# Shaping an antibody interface against DNA-binding protein HU

A lysine at the start of a helix in the target, bacterial DNA-binding protein HU, lies between two acidic side chains of the starting antibody Fv. All structures and effects here come from computer prediction, and none has been confirmed by experiment.

HU sequence: MREAKEVVGKTELAVALVDTLGVTKKDATEVINAVFGHISREAAGGKKVRIHGFGTFQVKHKEARIARNPMTGAEVNVPAKDVLVFKASNMSPGLNSTGRHISTEEFL

Starting Fv: VH: EVQLQQSGAELVKAGASVKLSCPASGLSFTYPNAHWVKQRPEQGLEWIGRIHSTYGITKFDPKFQGKATITADTSSNTAYLQLSSLTSEDTAVYYCARSRELILHYWGQGTTLTVSS VL: DIQMTQSSSSFSVSLGDRVTITCKATEDLDGEVAWYQQKPGSAPRLLISGASTLETGVPSRFSGSGSGKDYTLSITSLQTEDVATYYCQQIYGEPLTFGGGTKLEIK

A model of the two together, with the target as the first chain:
Amino acid sequence: MREAKEVVGKTELAVALVDTLGVTKKDATEVINAVFGHISREAAGGKKVRIHGFGTFQVKHKEARIARNPMTGAEVNVPAKDVLVFKASNMSPGLNSTGRHISTEEFL
Amino acid sequence: EVQLQQSGAELVKAGASVKLSCPASGLSFTYPNAHWVKQRPEQGLEWIGRIHSTYGITKFDPKFQGKATITADTSSNTAYLQLSSLTSEDTAVYYCARSRELILHYWGQGTTLTVSS
Amino acid sequence: DIQMTQSSSSFSVSLGDRVTITCKATEDLDGEVAWYQQKPGSAPRLLISGASTLETGVPSRFSGSGSGKDYTLSITSLQTEDVATYYCQQIYGEPLTFGGGTKLEIK
């Protein structure tokens, strides 16, 4: 049995899918890459990517601004940038603020 | 205690088919894959293939495509290996094994198959 | 297909030795390697999974290490019951290939 990790990354997600989907770690990794690659591409193209019961991905444009270094008080230019953001739905898996637990089976 | 009690030794004529069985007892559903492994006399281990009991998905080493068929009966927790068109190359010990995360945790005792001319 | 090569087919060893068995893959396995011990007339026995995780009930003199394409099984202070053939297996992608085996023999 593999040891649990404090941080779950792509590798650990792939391993978790091996028995539940009847695949190898290699195949599971390819699927994870494909899903998140498509999410990134559609969001970068200006679309929202909504996963029902989980949340919405989108790219937001952040305008250039002037900020101050908190240690020196000096002005710092923060350039404009595009940022991938995610907003969880109230129905996402896990315990929500209302105490209702949304199981993985309800999500899927 | 987990036990994989493989079927007994087989002596079979070339050209025939054989079906080996591997009933499992004491094994939880968290071990969904059954595997078959070949070992010719004084040789190494060769992975033949696996079946995922929940989905019925099978995977094989290409060397055994057309030679081997793997099935399972979930009600009896038994995996089967069928070998067709037997030749002397098929004379070997055949092991079944059960896996979690494809790690072969539990092994049967092996079934000796002898193919006669 | 991913091939697994164990470079030595046999080692002559003495009791108490430190023994290191290597296995090389044709592609990066991301740690998806298991090691098995097989004694004559018996089925293989799992020793190590995930390249380095010791299976319950396996003596602590066994250890595994490696990453990428290169993996090792080590035995410290070799005992008589450790005389066996050792196989690596990759489980990263099908077919789930074994190495050719390394037999330990007492000098």
């Amino acid at each position: 049995m593999r040891e649990a990790k404090e941080v779950v990354g792509k590798t650990e997600l792939a391993v978790a899918l091996v028995d539940t989907l009847g695949v190898t770690k290699k195949d599971a990794t390819e699927v994870i890459n494909a899903v998140f690659g498509h999410i990134s591409r559609e969001a970068a193209g200006g679309k929202k990517v909504r996963i029902h019961g989980f949340g919405t991905f989108q790219v937001k444009h952040k305008e250039a601004r002037i900020a101050r270094n908190p240690m020196t008080g000096a002005e710092v230019n923060v350039p404009a940038k595009d940022v991938l953001v995610f907003k969880a739905s109230n129905m996402s898996p896990g315990l929500n603020s209302t105490g209702r637990h949304i199981s993985t089976e309800e999500f899927l | 205690e987990v036990q994989l009690q493989q079927s007994g030794a087989e002596l079979v004529k070339a050209g025939a088919s054989v079906k080996l069985s591997c009933p499992a007892s004491g094994l939880s559903f968290t071990y969904p894959n059954a595997h078959w492994v070949k070992q010719r006399p004084e040789q190494g281990l060769e992975w033949i293939g696996r079946i995922h009991s929940t989905y019925g998905i099978t995977k094989f080493d290409p060397k055994f495509q057309g030679k081997a068929t793997i099935t399972a009966d979930t009600s009896s927790n038994t995996a089967y290996l069928q070998l067709s068109s037997l030749t002397s190359e098929d004379t070997a010990v055949y092991y079944c094994a059960r896996s979690r995360e494809l790690i072969l945790h539990y092994w049967g005792q092996g079934t000796t198959l002898t193919v006669s001319s | 297909d991913i091939q697994m090569t164990q470079s030595s087919s046999s080692f002559s060893v003495s009791l108490g030795d430190r023994v290191t068995i290597t296995c090389k893959a044709t592609e990066d396995l991301d740690g998806e390697v298991a090691w098995y011990q097989q004694k004559p007339g018996s089925a293989p026995r799992l020793l190590i999974s995930g390249a380095s995780t010791l299976e319950t009930g396996v003596p602590s003199r066994f250890s595994g290490s490696g990453s990428g394409k290169d993996y090792t099984l080590s035995i410290t202070s070799l005992q008589t019951e450790d005389v066996a053939t050792y196989y690596c297996q990759q489980i990263y992608g099908e077919p789930l290939t074994f190495g050719g085996g390394t037999k330990l023999e007492i000098k």

Numbering runs sequentially along each chain, and antibody residues are marked heavy or light. Each step makes one or more swaps in the incumbent, the best design so far.

## The light loops and their heavy neighbours

Q: Step 1 swaps heavy Arg100 to Gly, light Asp30 to Glu, light Tyr92 to Leu and light Gly93 to Arg. What follows?

A: A large predicted loss. In the incumbent, light Asp30 forms a salt bridge with HU Lys25 and a hydrogen bond with HU Thr11, while light Tyr92 lies against HU Lys25 and Lys26. The other two positions only graze HU. The variant cannot be placed reliably, and no single swap can be blamed.

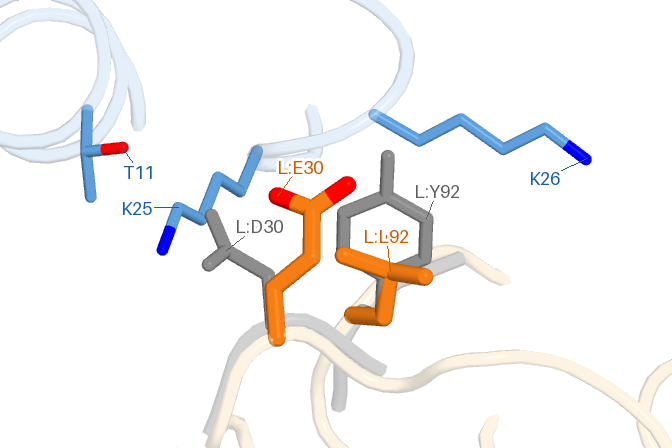
Light Asp30 to Glu and light Tyr92 to Leu are overlaid on the earlier pose, with old side chains gray, new ones orange, and HU Thr11, Lys25 and Lys26 blue. Each close-up shows one of several predicted models, with close polar atoms joined by dashes; the text counts only contacts that most of the models share.

Q: What does light Tyr92 to Leu do alone in step 2?

A: The modelled interface deteriorates, and the pose is uncertain. This CDR-L3 tyrosine combines lysine packing with a backbone hydrogen bond to HU Lys26. Its broad ring probably supports the long lysine side chains better than leucine can.

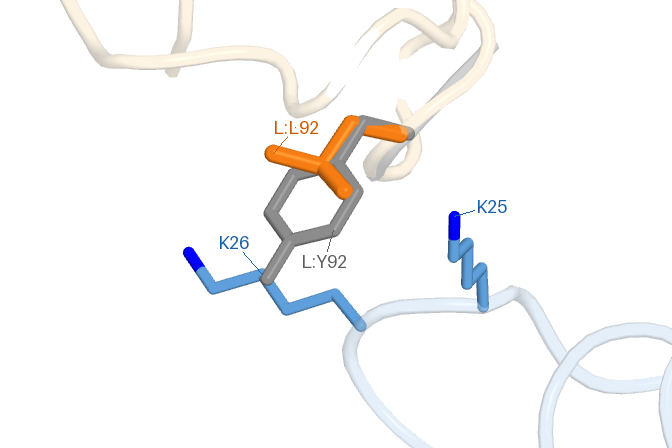
Light Tyr92 to Leu is overlaid on the earlier pose beside HU Lys25 and Lys26.

Q: Step 3 combines heavy Ile57 to Tyr, heavy Glu101 to Asn, light Glu27 to Trp and light Thr53 to Trp. How does it fare?

A: It is much less likely to bind, by the model. The swaps remove two salt bridges, heavy Glu101 to HU Arg2 and light Glu27 to HU Lys26, and enlarge two fringe residues. Lost charge pairing is plausible, but there is no dependable pose to check.

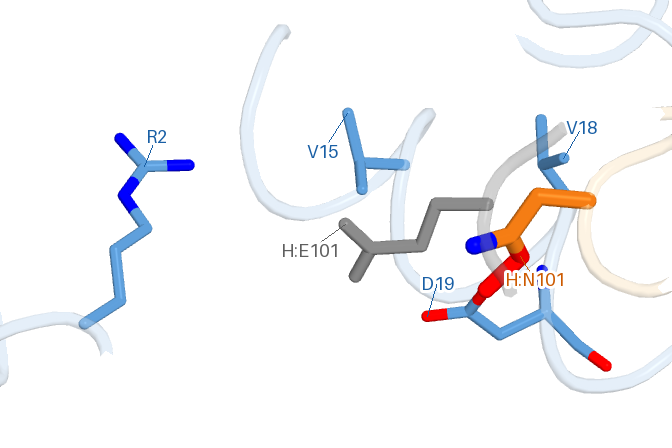
Heavy Glu101 to Asn appears with HU Arg2, Val15, Val18 and Asp19.

Q: What comes of light Glu94 to Asp in step 4?

A: A predicted gain, making this the incumbent. Both acids rest against HU Thr24, near the like-charged HU Asp27. The shorter one may fit more comfortably, though its contacts show no clear reason. Elsewhere, heavy Tyr55 loses its hydrogen bond to the HU Thr20 backbone.

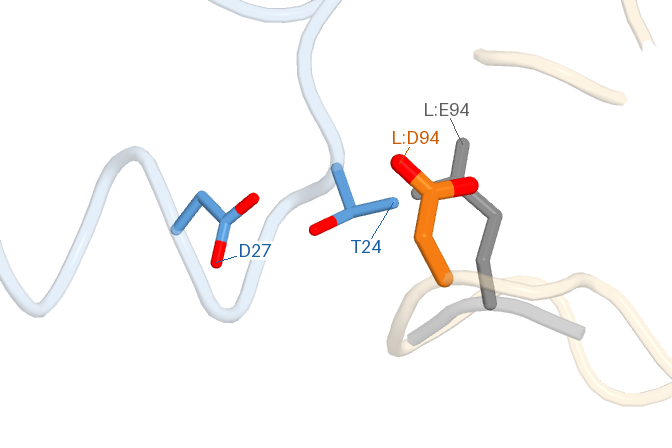
Light Glu94 to Asp appears with HU Thr24 and Asp27.

## The heavy rim and CDR-L3

Q: Step 5 swaps heavy Ile57 to Tyr in CDR-H2. What happens?

A: The prediction holds level, so the incumbent stays. Either side chain only brushes HU Leu21, suggesting that the ring finds little extra surface.

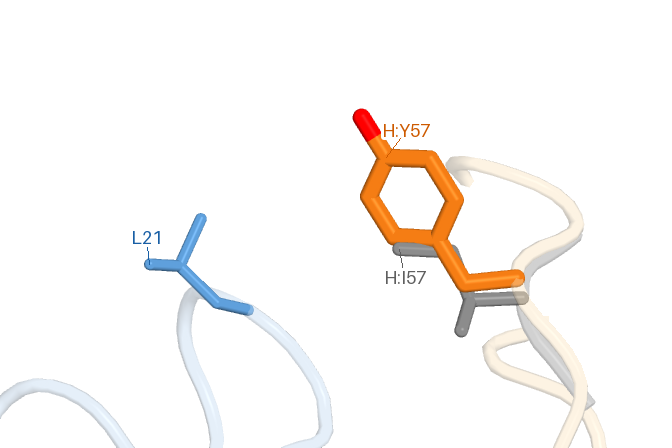
Heavy Ile57 to Tyr appears beside HU Leu21.

Q: How does step 6, heavy Phe29 to Leu in CDR-H1, compare?

A: The modelled interface is about as good, and the swap is dropped. Neither residue makes lasting contact with HU.

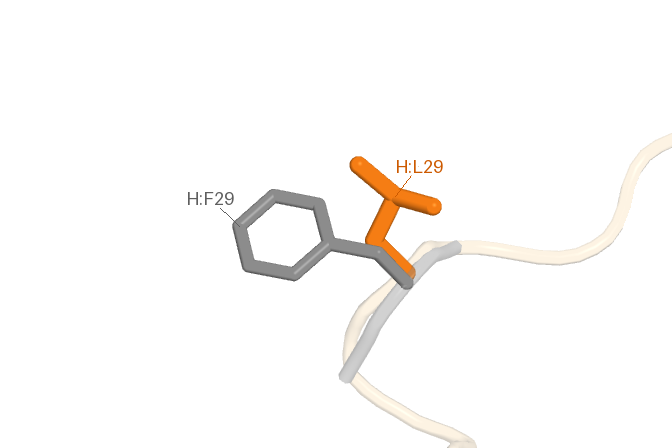
Heavy Phe29 to Leu is shown, with no HU residue close enough to draw.

Q: What is the effect of light Leu96 to Tyr in step 7?

A: A large predicted loss. This CDR-L3 leucine hardly reaches HU Thr24, yet tyrosine leaves the complex without a trustworthy pose. The bigger ring may crowd its present antibody neighbours.

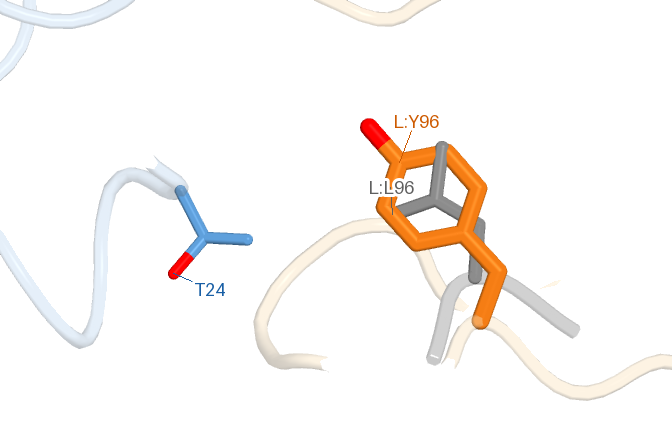
Light Leu96 to Tyr appears beside HU Thr24.

Q: Step 8 swaps light Tyr92 to Trp. What results?

A: No appreciable predicted change, so tyrosine stays. Tryptophan preserves the packing against HU Lys25 and Lys26 and the backbone-mediated hydrogen bonds to HU Thr24 and Lys26. Alongside the leucine result, this suggests a preference for aromatic rings.

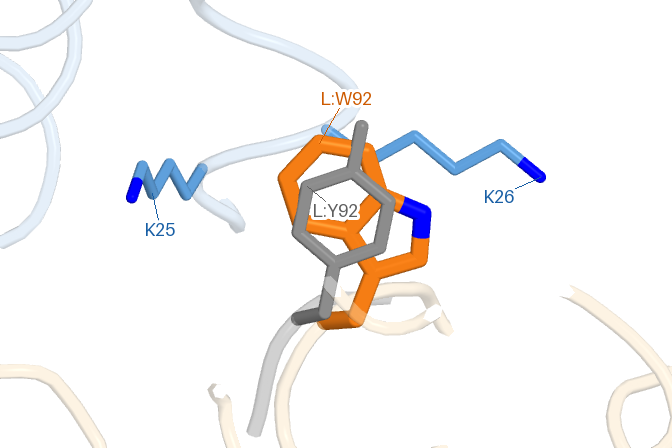
Light Tyr92 to Trp appears with HU Lys25 and Lys26.

Q: Step 9 pairs heavy Ser53 to Tyr with heavy Tyr55 to Ser. How does the model respond?

A: The modelled interface improves, and both swaps enter the incumbent. Heavy Tyr55 only skims HU Thr20 beforehand, and neither new residue steadily touches HU. Nearby heavy His52 gains packing against HU Leu21, so CDR-H2 may settle differently. Neither swap can be credited separately.

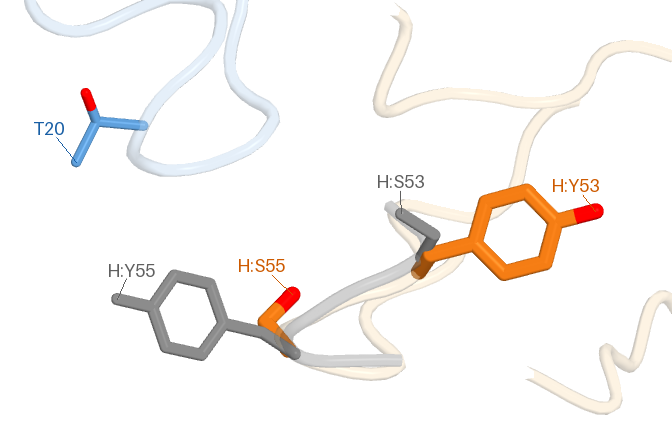
Heavy Ser53 to Tyr and heavy Tyr55 to Ser appear with HU Thr20.

Q: What does heavy Phe29 to Leu do on this background, in step 10?

A: Again the prediction scarcely moves, and phenylalanine remains. The position still has no steady HU partner.

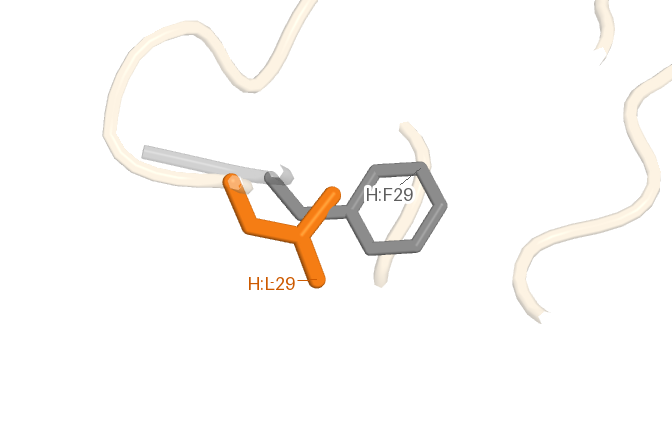
Heavy Phe29 to Leu is shown without any HU residue in drawing range.

## CDR-H3 and the surrounding loops

Q: Step 11 brings heavy His52 to Met, heavy Glu101 to Tyr, light Tyr92 to Asp and light Gly93 to Met. What is the outcome?

A: The variant is less likely to bind, by the model. Heavy Met52 lacks histidine's hydrogen bond to the HU Asp19 backbone. Heavy Tyr101 trades the HU Arg2 salt bridge for packing against HU Val15 and Val18. Light Asp92 gives up the lysine packing, although light Met93 now meets HU Lys26. Light Glu27 and Glu32 also lose salt bridges. The added nonpolar contact apparently cannot cover these combined costs.

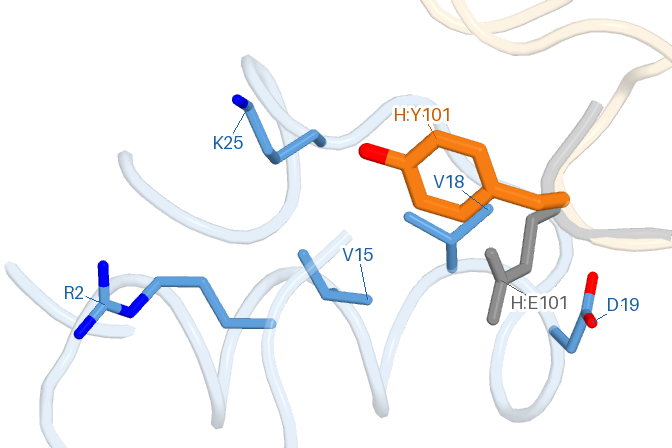
Heavy Glu101 to Tyr appears with HU Arg2, Val15, Val18, Asp19 and Lys25.

Q: How do heavy Thr54 to Glu and light Ile91 to Asn fare in step 12?

A: The model sees roughly a tie, and neither is kept. Heavy position 54 stays off the interface, while light position 91 loses a glancing contact with HU Thr24. Heavy Glu101 and light Glu32 both lose their salt bridges to HU Arg2, suggesting that those pairings are not decisive.

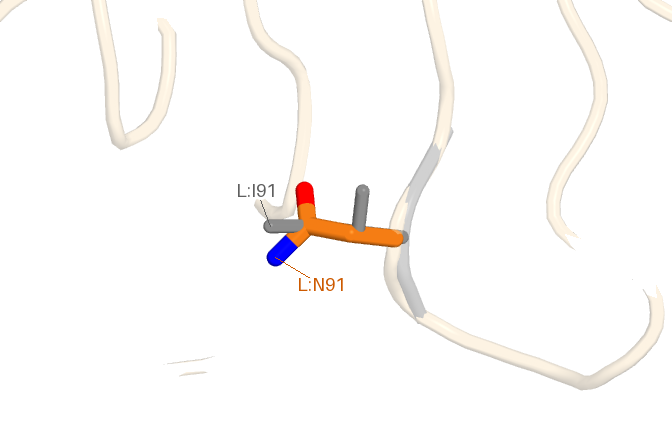
Light Ile91 to Asn is shown, with no HU residue near enough to include.

Q: Step 13 joins heavy Ile57 to Tyr with light Glu55 to Gln. What changes?

A: Little in the predicted outcome, so the incumbent stands. Heavy Tyr57 now lies against HU Gly22 and Val23 without evident benefit, and light position 55 has no stable contact either way.

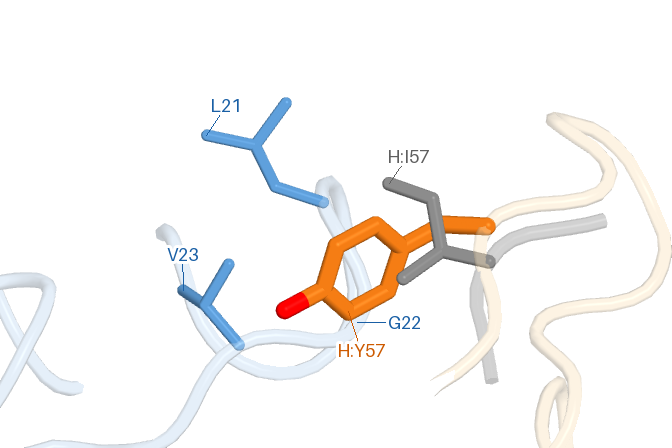
Heavy Ile57 to Tyr appears with HU Leu21, Gly22 and Val23.

Q: In step 14, how does this incumbent respond to light Leu96 to Tyr?

A: The modelled interface deteriorates sharply. Contact with HU Thr24 remains marginal, and light Glu32 loses its salt bridge to HU Arg2. Since step 12 tolerates that loss, the contacts do not explain the result.

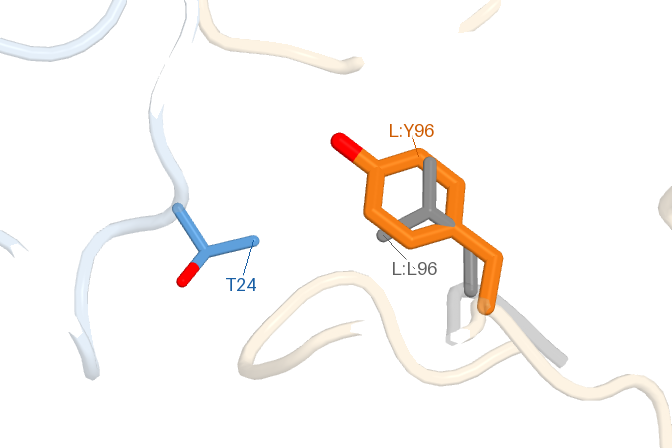
Light Leu96 to Tyr is shown near HU Thr24.

Q: Step 15 combines heavy Ile57 to Tyr, heavy Leu102 to Gly, light Ile91 to Asn and light Leu96 to Tyr. What follows?

A: A predicted gain, and all four swaps join the incumbent. Heavy Gly102 surrenders leucine's packing against HU Val18 and Thr24, heavy Tyr57 rests on HU Gly22, and the two light residues make little or no contact. Elsewhere, heavy His52 adds a hydrogen bond to the HU Thr20 backbone, and heavy Glu101 meets HU Val15, though it also nears the like-charged HU Asp19.

Light Tyr96, twice costly alone, is accommodated here. Perhaps heavy Gly102 or light Asn91 makes room for its ring, but no variant isolates the cause.

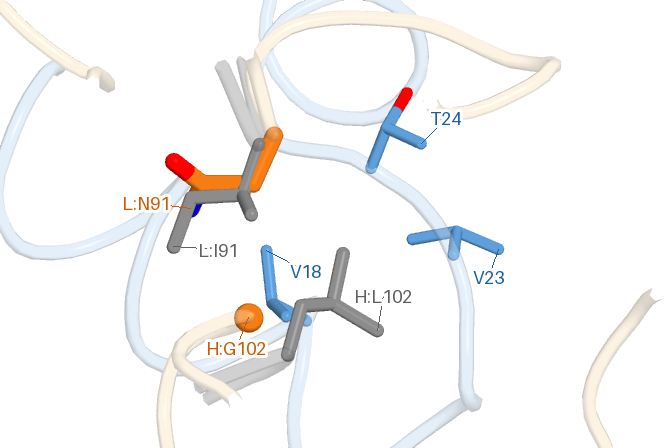
Heavy Leu102 to Gly and light Ile91 to Asn appear with HU Val18, Val23 and Thr24.

Q: What do heavy Asn33 to Tyr and heavy Glu101 to Trp produce in step 16?

A: A large predicted loss. Heavy Tyr33 turns faint contacts into packing and hydrogen bonds at HU Asp19 and Gly22. Heavy Trp101 lies against HU Met1 and Arg2 but cannot form a salt bridge. Meanwhile, heavy His52 loses its bond to HU Thr20 and its packing against HU Leu21 and Gly22, so the added bulk may displace a better arrangement.

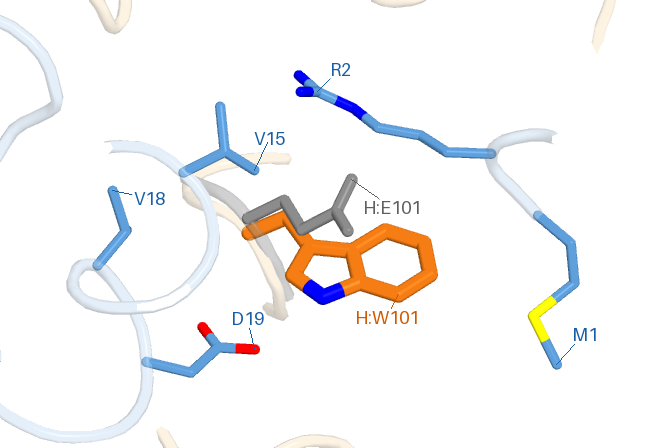
Heavy Glu101 to Trp appears with HU Met1, Arg2, Val15, Val18 and Asp19.

Q: Step 17 swaps heavy Arg50 to Met and heavy Glu101 to Gln. How does it compare?

A: Binding becomes less likely, by the model. Methionine touches HU Gly22 but cannot donate arginine's hydrogen bond to that backbone. Glutamine retains contact with HU Val15 and Asp19 but lacks the charge to pair with HU Arg2. Light Asp30 and Tyr92 also lose hydrogen bonds. Either swap could be responsible.

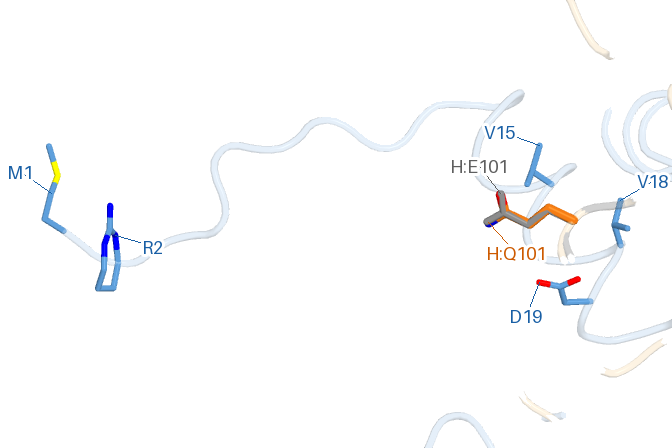
Heavy Glu101 to Gln appears with HU Met1, Arg2, Val15, Val18 and Asp19.

## The whole interface

The best design overall comes from step 15: VH: EVQLQQSGAELVKAGASVKLSCPASGLSFTYPNAHWVKQRPEQGLEWIGRIHYTSGYTKFDPKFQGKATITADTSSNTAYLQLSSLTSEDTAVYYCARSREGILHYWGQGTTLTVSS VL: DIQMTQSSSSFSVSLGDRVTITCKATEDLDGEVAWYQQKPGSAPRLLISGASTLETGVPSRFSGSGSGKDYTLSITSLQTEDVATYYCQQNYGDPYTFGGGTKLEIK

It carries heavy Tyr53, Ser55, Tyr57 and Gly102 with light Asn91, Asp94 and Tyr96. The predicted gain over the start is large, although confidence in the interface is moderate.

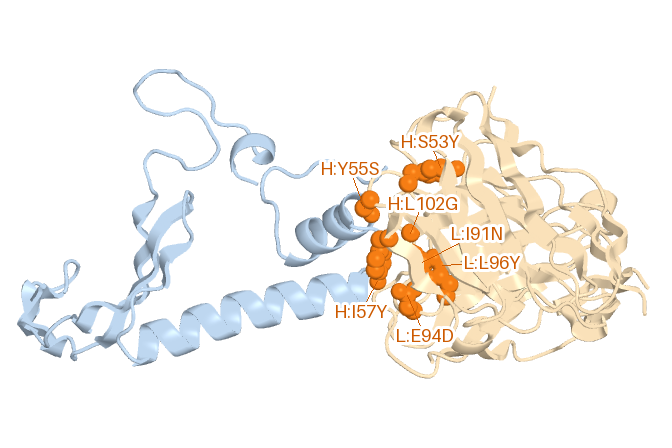
The final complex shows HU in pale blue and the antibody in pale orange, with side chains that differ from the start as orange spheres.

On the light side, the predictions favor an aromatic residue at position 92 against HU Lys25 and Lys26, and aspartate over glutamate at position 94. The favored designs also retain acids at light 27, 30 and 32 and heavy 101, facing those lysines and HU Arg2, though none is tested alone. Heavy Arg50 and His52 supply hydrogen-bonding side chains for the HU backbone between Asp19 and Gly22.

The predictions disfavor leucine at light 92 and combinations that trade those polar contacts for nonpolar bulk. Tyrosine at light 96 is best avoided as a lone swap, since the model accepts it only in a combination that also shrinks heavy 102 and changes light 91 and heavy 57.